# Editing a nanobody against cyclic pyranopterin monophosphate synthase 1

The target is cyclic pyranopterin monophosphate synthase 1 from *Mycobacterium tuberculosis*.

Target sequence: MIDHALALTHIDERGAARMVDVSEKPVTLRVAKASGLVIMKPSTLRMISDGAAAKGDVMAAARIAGIAAAKRTGDLIPLCHPLGLDAVSVTITPCEPDRVKILATTTTLGRTGVEMEALTAVSVAALTIYDMCKAVDRAMEISQIVLQEKSGGRSGVYRRSASDLACQSR

Starting nanobody, numbered sequentially along the chain: EVQLVESGGGVVQPGGSLRLSCAASGFTLSEYNMYWYRQAAGIERELIATITWTGTALYVDSVKGRFTISRDNSENTMYLQMNSLRAEDTGLYYCARGDIETYEADYWGQGTLVTVSS

The two are predicted to dock like this:
């Protein structure tokens, strides 16, 4: 007998991919938070923080791209339910000396969680920073794209151990 | 003591409008996610609208475009403006407060009855 607590949810008993059936779940307020880092040279971070006019506002562009990507997550992640995402915020914070932290929060009234939307927002915001700055810093590293929190739904509240929703200093 | 008191329910014809109020006491309404639920006869309560503590209004598809949730923080009161009412909107309407950590409703009003009939 297979332990159902360990079963993958996007794979049927024959091993084929499938979407999770959510038709019997209640509609609840569902919120997710995800974070990620872009690690860079200190000179690149100063350039982004100073808002150098030649590149435009890198952080504003990345925020917009992350928000747009969250709303299109169903197009990007094939087995994710397409859903009307009601609110998305993306915050990008310079963290001295050598990184920015991206935080995305996604919110809906719905039958499924919005974790993938938050993770997608962070991912695309990070890619946008890389793209806009790659001419001066090809060695940038996108790292630690993780789910930090989720609330709502049948599985209850998740919070990452040692969660850090703000910049670490020192 | 936390209390939620709904008012504004009544009888209305299809296509009509009603405005529900939820007066809160014992807590600051704007610090919490606040909910409207409705319960039709023989059915479990269902969440239909919320206003988050940041002021974002969210709705289920069946009421989107017809209902508007709002709040007046100076009066510690939440509202539900219901327009273009339909027979299926008939039921008891409850306001509820969301728990800060779980977002589940932890305090409820006693409900106000809305009847939509021709």
């Amino acid at each position: 007998m297979i332990d159902h607590a360990l079963a993958l949810t996007h794979i049927d008993e024959r091993g084929a991919a499938r979407m999770v059936d959510v038709s019997e779940k209640p509609v609840t307020l569902r919120v997710a938070k995800a974070s990620g880092l872009v690690i860079m040279k200190p000179s690149t971070l100063r350039m982004i923080s100073d808002g150098a006019a030649a590149k435009g506002d890198v952080m504003a562009a990345a925020r917009i791209a992350g928000i747009a990507a969250a709303k299109r997550t169903g197009d990007l992640i094939p087995l994710c339910h397409p859903l009307g995402l009601d609110a998305v915020s993306v915050t990008i914070t310079p963290c001295e000396p050598d990184r920015v932290k991206i935080l995305a929060t996604t919110t809906t009234l719905g039958r499924t969680g919005v974790e993938m939307e938050a993770l997608t927002a962070v991912s695309v915001a990070a890619l946008t920073i890389y793209d806009m700055c790659k001419a001066v810093d090809r060695a940038m590293e996108i790292s630690q794209i993780v789910l930090q929190e989720k609330s709502g739904g049948r599985s209850g509240v998740y919070r990452r151990s040692a969660s850090d929703l703000a910049c670490q200093s020192r | 003591e936390v209390q939620l008191v709904e008012s504004g329910g009544g009888v209305v014809q299809p296509g009509g409008s009603l405005r529900l109020s939820c007066a809160a006491s014992g807590f600051t309404l704007s610090e919490y996610n606040m909910y409207w639920y409705r319960q039709a006869a023989g059915i479990e309560r269902e969440l239909i609208a919320t206003i988050t503590w940041t002021g974002t209004a969210l709705y289920v598809d069946s009421v989107k475009g017809r209902f508007t949730i709002s709040r007046d923080n100076s009066e510690n009161t939440m509202y539900l403006q219901m327009n273009s009412l339909r027979a299926e909107d008939t039921g008891l309407y409850y306001c509820a407060r969301g728990d800060i950590e779980t977002y589940e409703a932890d305090y409820w009003g006693q409900g106000t009855l809305v009847t939509v009939s021709s």

All structures and binding effects here are computed predictions, with no experimental measurements behind them.

## 1. What do Y103G and D106E do together?

Computed binding goes down sharply, and the starting design remains the running best. The binder's Tyr103, in CDR3, originally rests against the target's Leu29, Val31 and Ser151, while its Asp106 has no steady contact. The mutant cannot be placed reliably on the target. Glycine leaves no side chain to cover that largely hydrophobic patch, a likely cause, although the two edits are not tested separately.

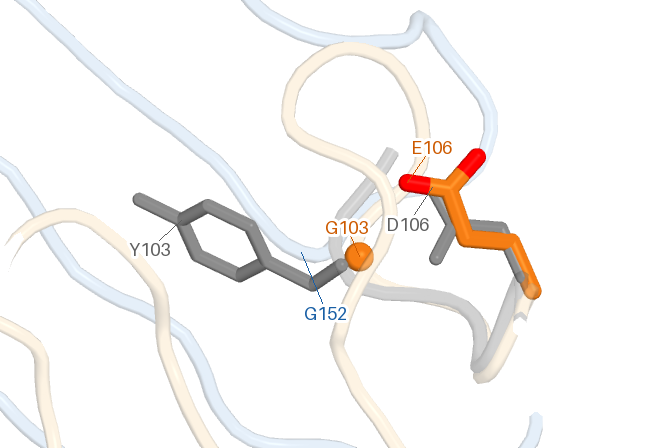
Y103G and D106E with target Gly152, the old binder overlaid on the new pose, showing old side chains in gray, new in orange and the target in blue. Here and below, any dashes link polar atoms that lie close in one sampled model; some don't hold up in repeat predictions, and the text doesn't count them.

## 2. How does the nanobody fare with T50V and Y103H?

It is predicted to bind far worse, so neither edit stays. Beforehand, the binder's Thr50 in CDR2 meets target Leu109, and its Tyr103 covers the patch around target Leu29. Afterward, no dependable binding arrangement emerges. Histidine keeps a ring but is smaller and more polar, which may suit the patch poorly. Valine's lack of a hydroxyl could also matter.

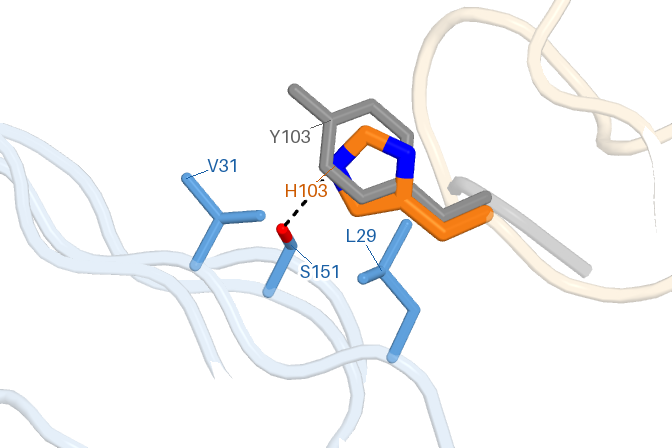
Y103H beside target Leu29, Val31 and Ser151.

## 3. What happens with E101Q and T102W?

The calculation strongly disfavors this CDR3 pair, and it is dropped. In the running best, binder Glu101 only grazes the target's Ser151, Val157 and Arg159, while binder Thr102 sits against that same valine. Tryptophan may be too bulky here, or neutralizing the glutamate may remove an attraction to the arginine. The mutant's position is too uncertain to tell.

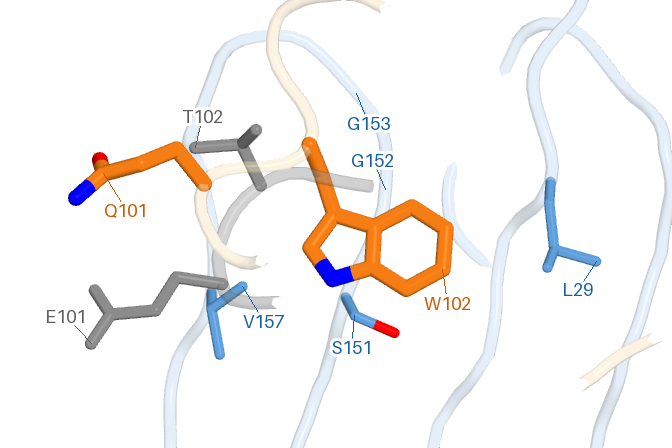
T102W and E101Q with target Leu29, Ser151, Gly152, Gly153 and Val157, the old binder overlaid on the new pose.

## 4. Where do N33M and Y59W lead?

They are expected to hurt badly, leaving the starting design in place. The binder's Asn33, in CDR1, contacts target Leu29, and its Tyr59, in CDR2, brushes target Leu109. Both replacements are larger, so crowding is a reasonable guess, but the mutant yields no trustworthy complex in which to check it.

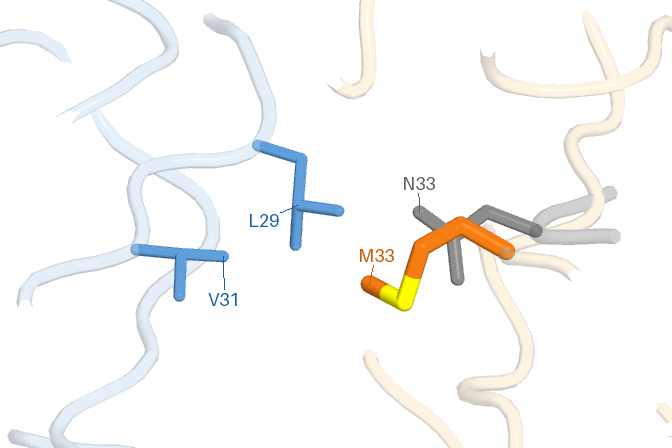
N33M near target Leu29 and Val31.

## 5. What does Y103L do on its own?

Computed binding goes up, and this mutant becomes the running best. Binder Leu103 touches the target's Leu29, Val31 and Ser151 just as tyrosine does, so an aromatic ring is not required. Nearby, binder Glu101 gains a backbone hydrogen bond to target Ser151. Leucine matches the aliphatic character of the patch and may let CDR3 settle into a position that allows this bond.

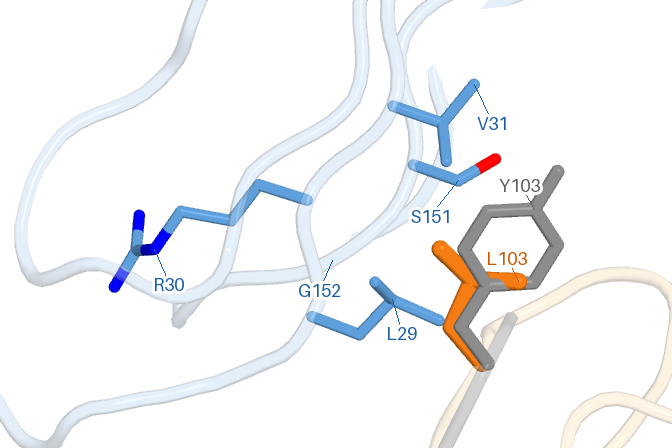
Y103L with target Leu29, Arg30, Val31, Ser151 and Gly152, the old binder overlaid on the new pose.

## 6. How do T54D and A57L affect the design?

This CDR2 pair is favored by the calculation, and both edits join Y103L in the running best. Neither position has a steady target contact before or after, so direct contacts do not explain the gain. An effect on loop shape or charge is possible, and neither edit can be credited alone.

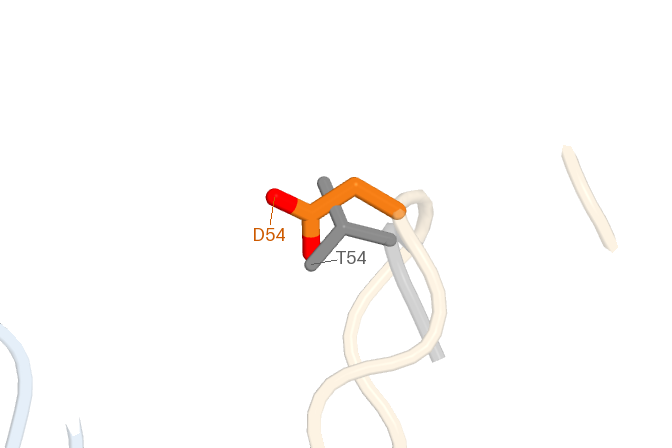
T54D, with no target residue close enough to draw.

## 7. What comes of E31D and T56I?

The mutant is predicted to bind slightly better, and both edits are carried forward. In the binder's CDR2, Thr56 hardly reaches target Ala87, whereas Ile56 nestles against it. A larger nonpolar side chain is a natural partner for alanine's methyl group. Binder position 31, in CDR1, has no steady contact with either acid in place, though a contribution from it cannot be excluded.

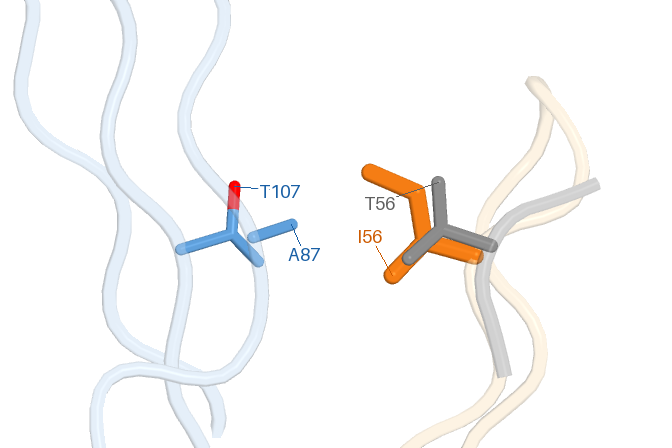
T56I beside target Ala87 and Thr107.

## 8. What is the effect of N33P and D99N?

Computed binding stays about level, and the running best is unchanged. Proline at binder position 33 loosens the contact that asparagine makes with target Leu29, while position 99 in CDR3 remains without a steady partner. Elsewhere, binder Leu103 picks up target Arg30. The loss and gain may offset each other, or both may be minor.

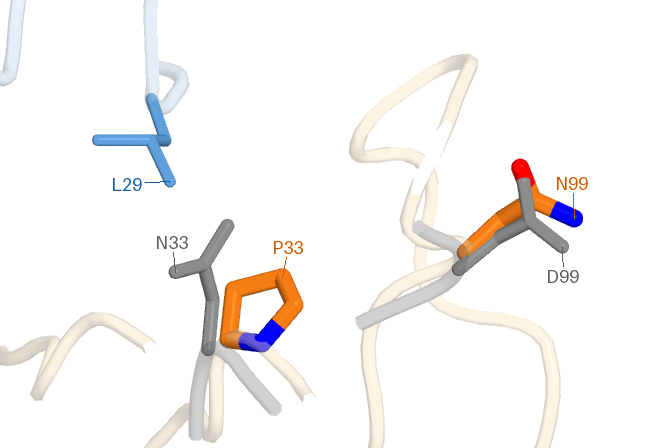
N33P and D99N with target Leu29.

## 9. How does L58I play out?

This edit is expected to hurt and is not kept. Like leucine, isoleucine at this CDR2 position lies against the target's Asp86 and Leu109, and the binder's framework Leu47 even adds a contact with the latter. The partners alone therefore do not explain the decline. Isoleucine branches closer to the backbone, which may fit this spot less comfortably despite its equal size.

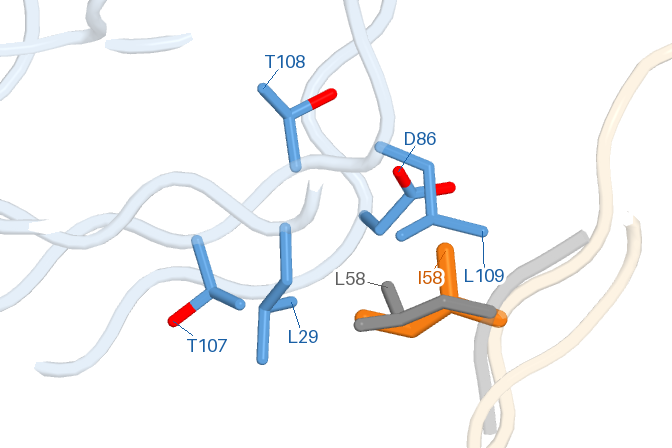
L58I among target Leu29, Asp86, Thr107, Thr108 and Leu109.

## 10. What if L103Y brings the tyrosine back?

The mutant is predicted to bind about as well as the running best, so leucine stays. Both side chains cover the target's Leu29, Val31 and Ser151. With tyrosine, binder Glu101 loses its backbone hydrogen bond to target Ser151, but binder Leu47 gains target Val27 and Leu109, and binder Glu104 gains target Gly153.

These additions may compensate for the lost bond. Leucine's earlier advantage does not reappear now that CDR1 and CDR2 have changed, suggesting that it depends on the rest of the binder.

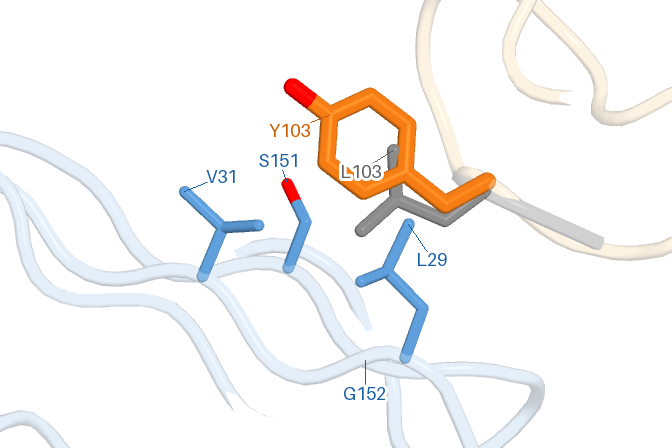
L103Y beside target Leu29, Val31, Ser151 and Gly152.

## 11. What follows from Y35V and I56V?

Computed binding goes down steeply, and both edits are discarded. In the running best, the binder's Tyr35 in CDR1 leans on target Leu29, and its Ile56 on target Ala87. With both shortened, the nanobody finds no convincing placement. Losing the tyrosine is the likelier cause, since earlier designs manage with a valine-sized threonine at position 56, but no mutant isolates it.

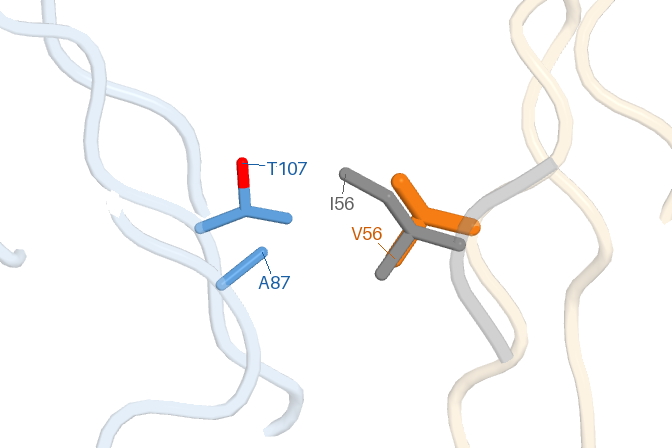
I56V near target Ala87 and Thr107.

## 12. How does the design respond to G98A and I100P?

The calculation has no clear preference, so the running best stands. Both edits would ordinarily restrict the CDR3 backbone, but neither position engages the target steadily before or after. Any stiffening of the loop brings no evident predicted benefit.

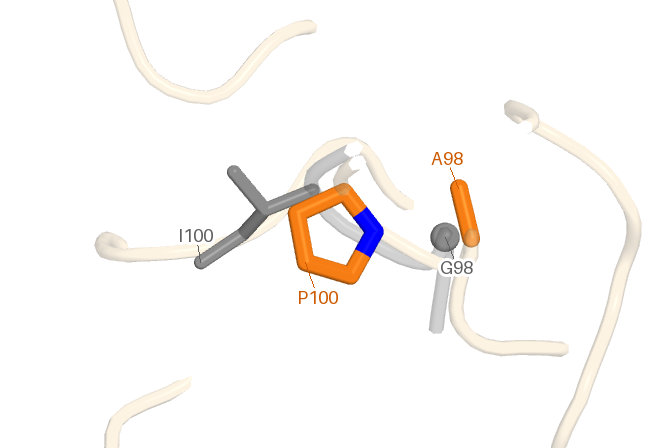
G98A and I100P, with no target residue near enough to show.

## 13. What does T102N do?

It is expected neither to help nor to hurt, and it is left out. Binder Thr102 rests against target Val157, while asparagine only skims that residue and target Gly152. Close packing at this CDR3 position thus appears dispensable, at least when the replacement is small and polar.

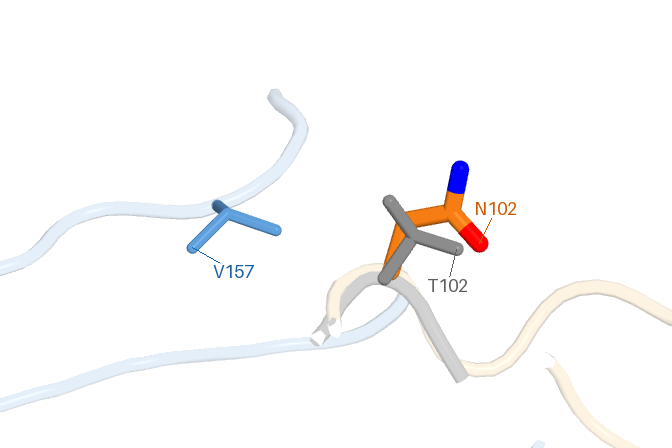
T102N beside target Val157.

## 14. What about W53D with D99N?

Computed binding hardly moves, and neither edit is adopted. The binder's positions 53 in CDR2 and 99 in CDR3 lack steady target contacts in both designs, although its Glu101 now settles against target Val157. Swapping tryptophan for aspartate is chemically drastic, but is probably tolerated because the ring is not buried against the target.

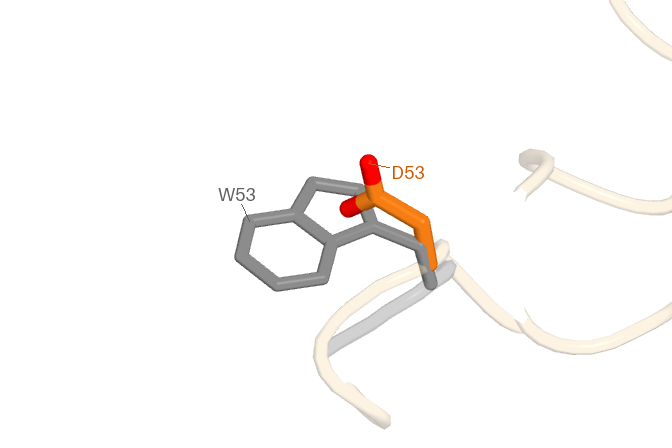
W53D, with no target residue within drawing distance.

## 15. How do L58V and E101T turn out?

The mutant is predicted to bind worse and is set aside. Binder Val58 keeps target Leu109 but trades target Asp86 for Thr108. Binder Thr101 lacks the backbone hydrogen bond to target Ser151, making only glancing contact there and with target Val157 and Arg159.

The changes spread: binder Leu47 and Val60 gain target Leu109, while binder Ile56 and Thr102 lose target Ala87 and Val157, respectively. This suggests a shift across the interface. Valine branches near the backbone like the isoleucine in L58I, but either edit could be responsible here.

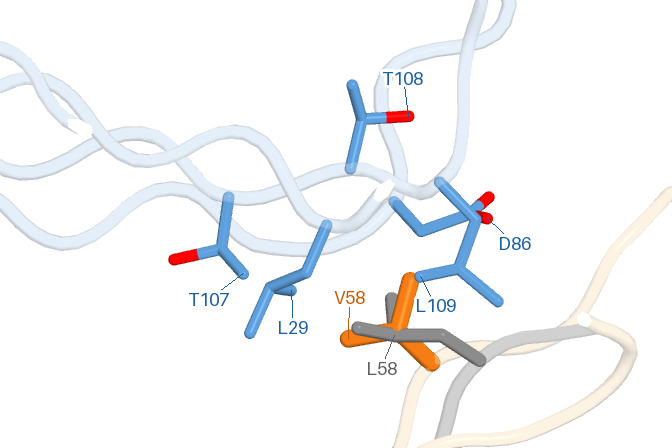
L58V among target Leu29, Asp86, Thr107, Thr108 and Leu109.

## What does this target want from a binder?

The overall best is mutant 7, which carries E31D, T54D, T56I, A57L and Y103L. It is predicted to bind far better than the starting design, with moderate confidence in the modelled interface.

Final sequence: EVQLVESGGGVVQPGGSLRLSCAASGFTLSDYNMYWYRQAAGIERELIATITWDGILLYVDSVKGRFTISRDNSENTMYLQMNSLRAEDTGLYYCARGDIETLEADYWGQGTLVTVSS

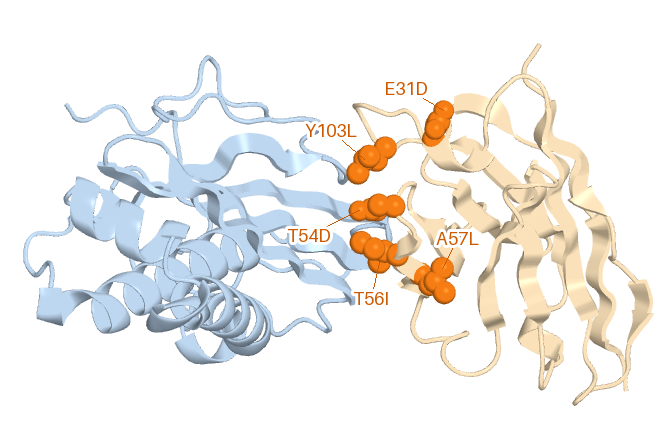
The whole final complex, with the target in pale blue, the binder in pale orange and side chains that differ from the start as orange spheres.

The predictions favor a binder that covers the nonpolar side chains on the target's strands. Target Leu29 is central, met by the binder's Asn33, Tyr35, Thr50 and Leu103. The binder's Thr50 and Leu58 cover target Leu109, and its framework Leu47 meets target Thr28.

At binder position 103, the calculations favor a substantial hydrophobic side chain: leucine, or tyrosine about equally in the final background. They prefer leucine at 58 and, more tentatively, isoleucine at 56 to reach target Ala87. Binder Glu101 adds a backbone hydrogen bond to target Ser151, while a small polar residue, threonine or asparagine, serves at binder position 102. The binder's Asp54 and Leu57 are favored as a pair, for reasons the contacts do not reveal.

The predictions argue against branching near the backbone at binder position 58. They also counsel caution over glycine or histidine at 103, shrinking Tyr35, and adding bulk at 33, 59 or 102, though each of these last warnings rests on a mutant with two edits.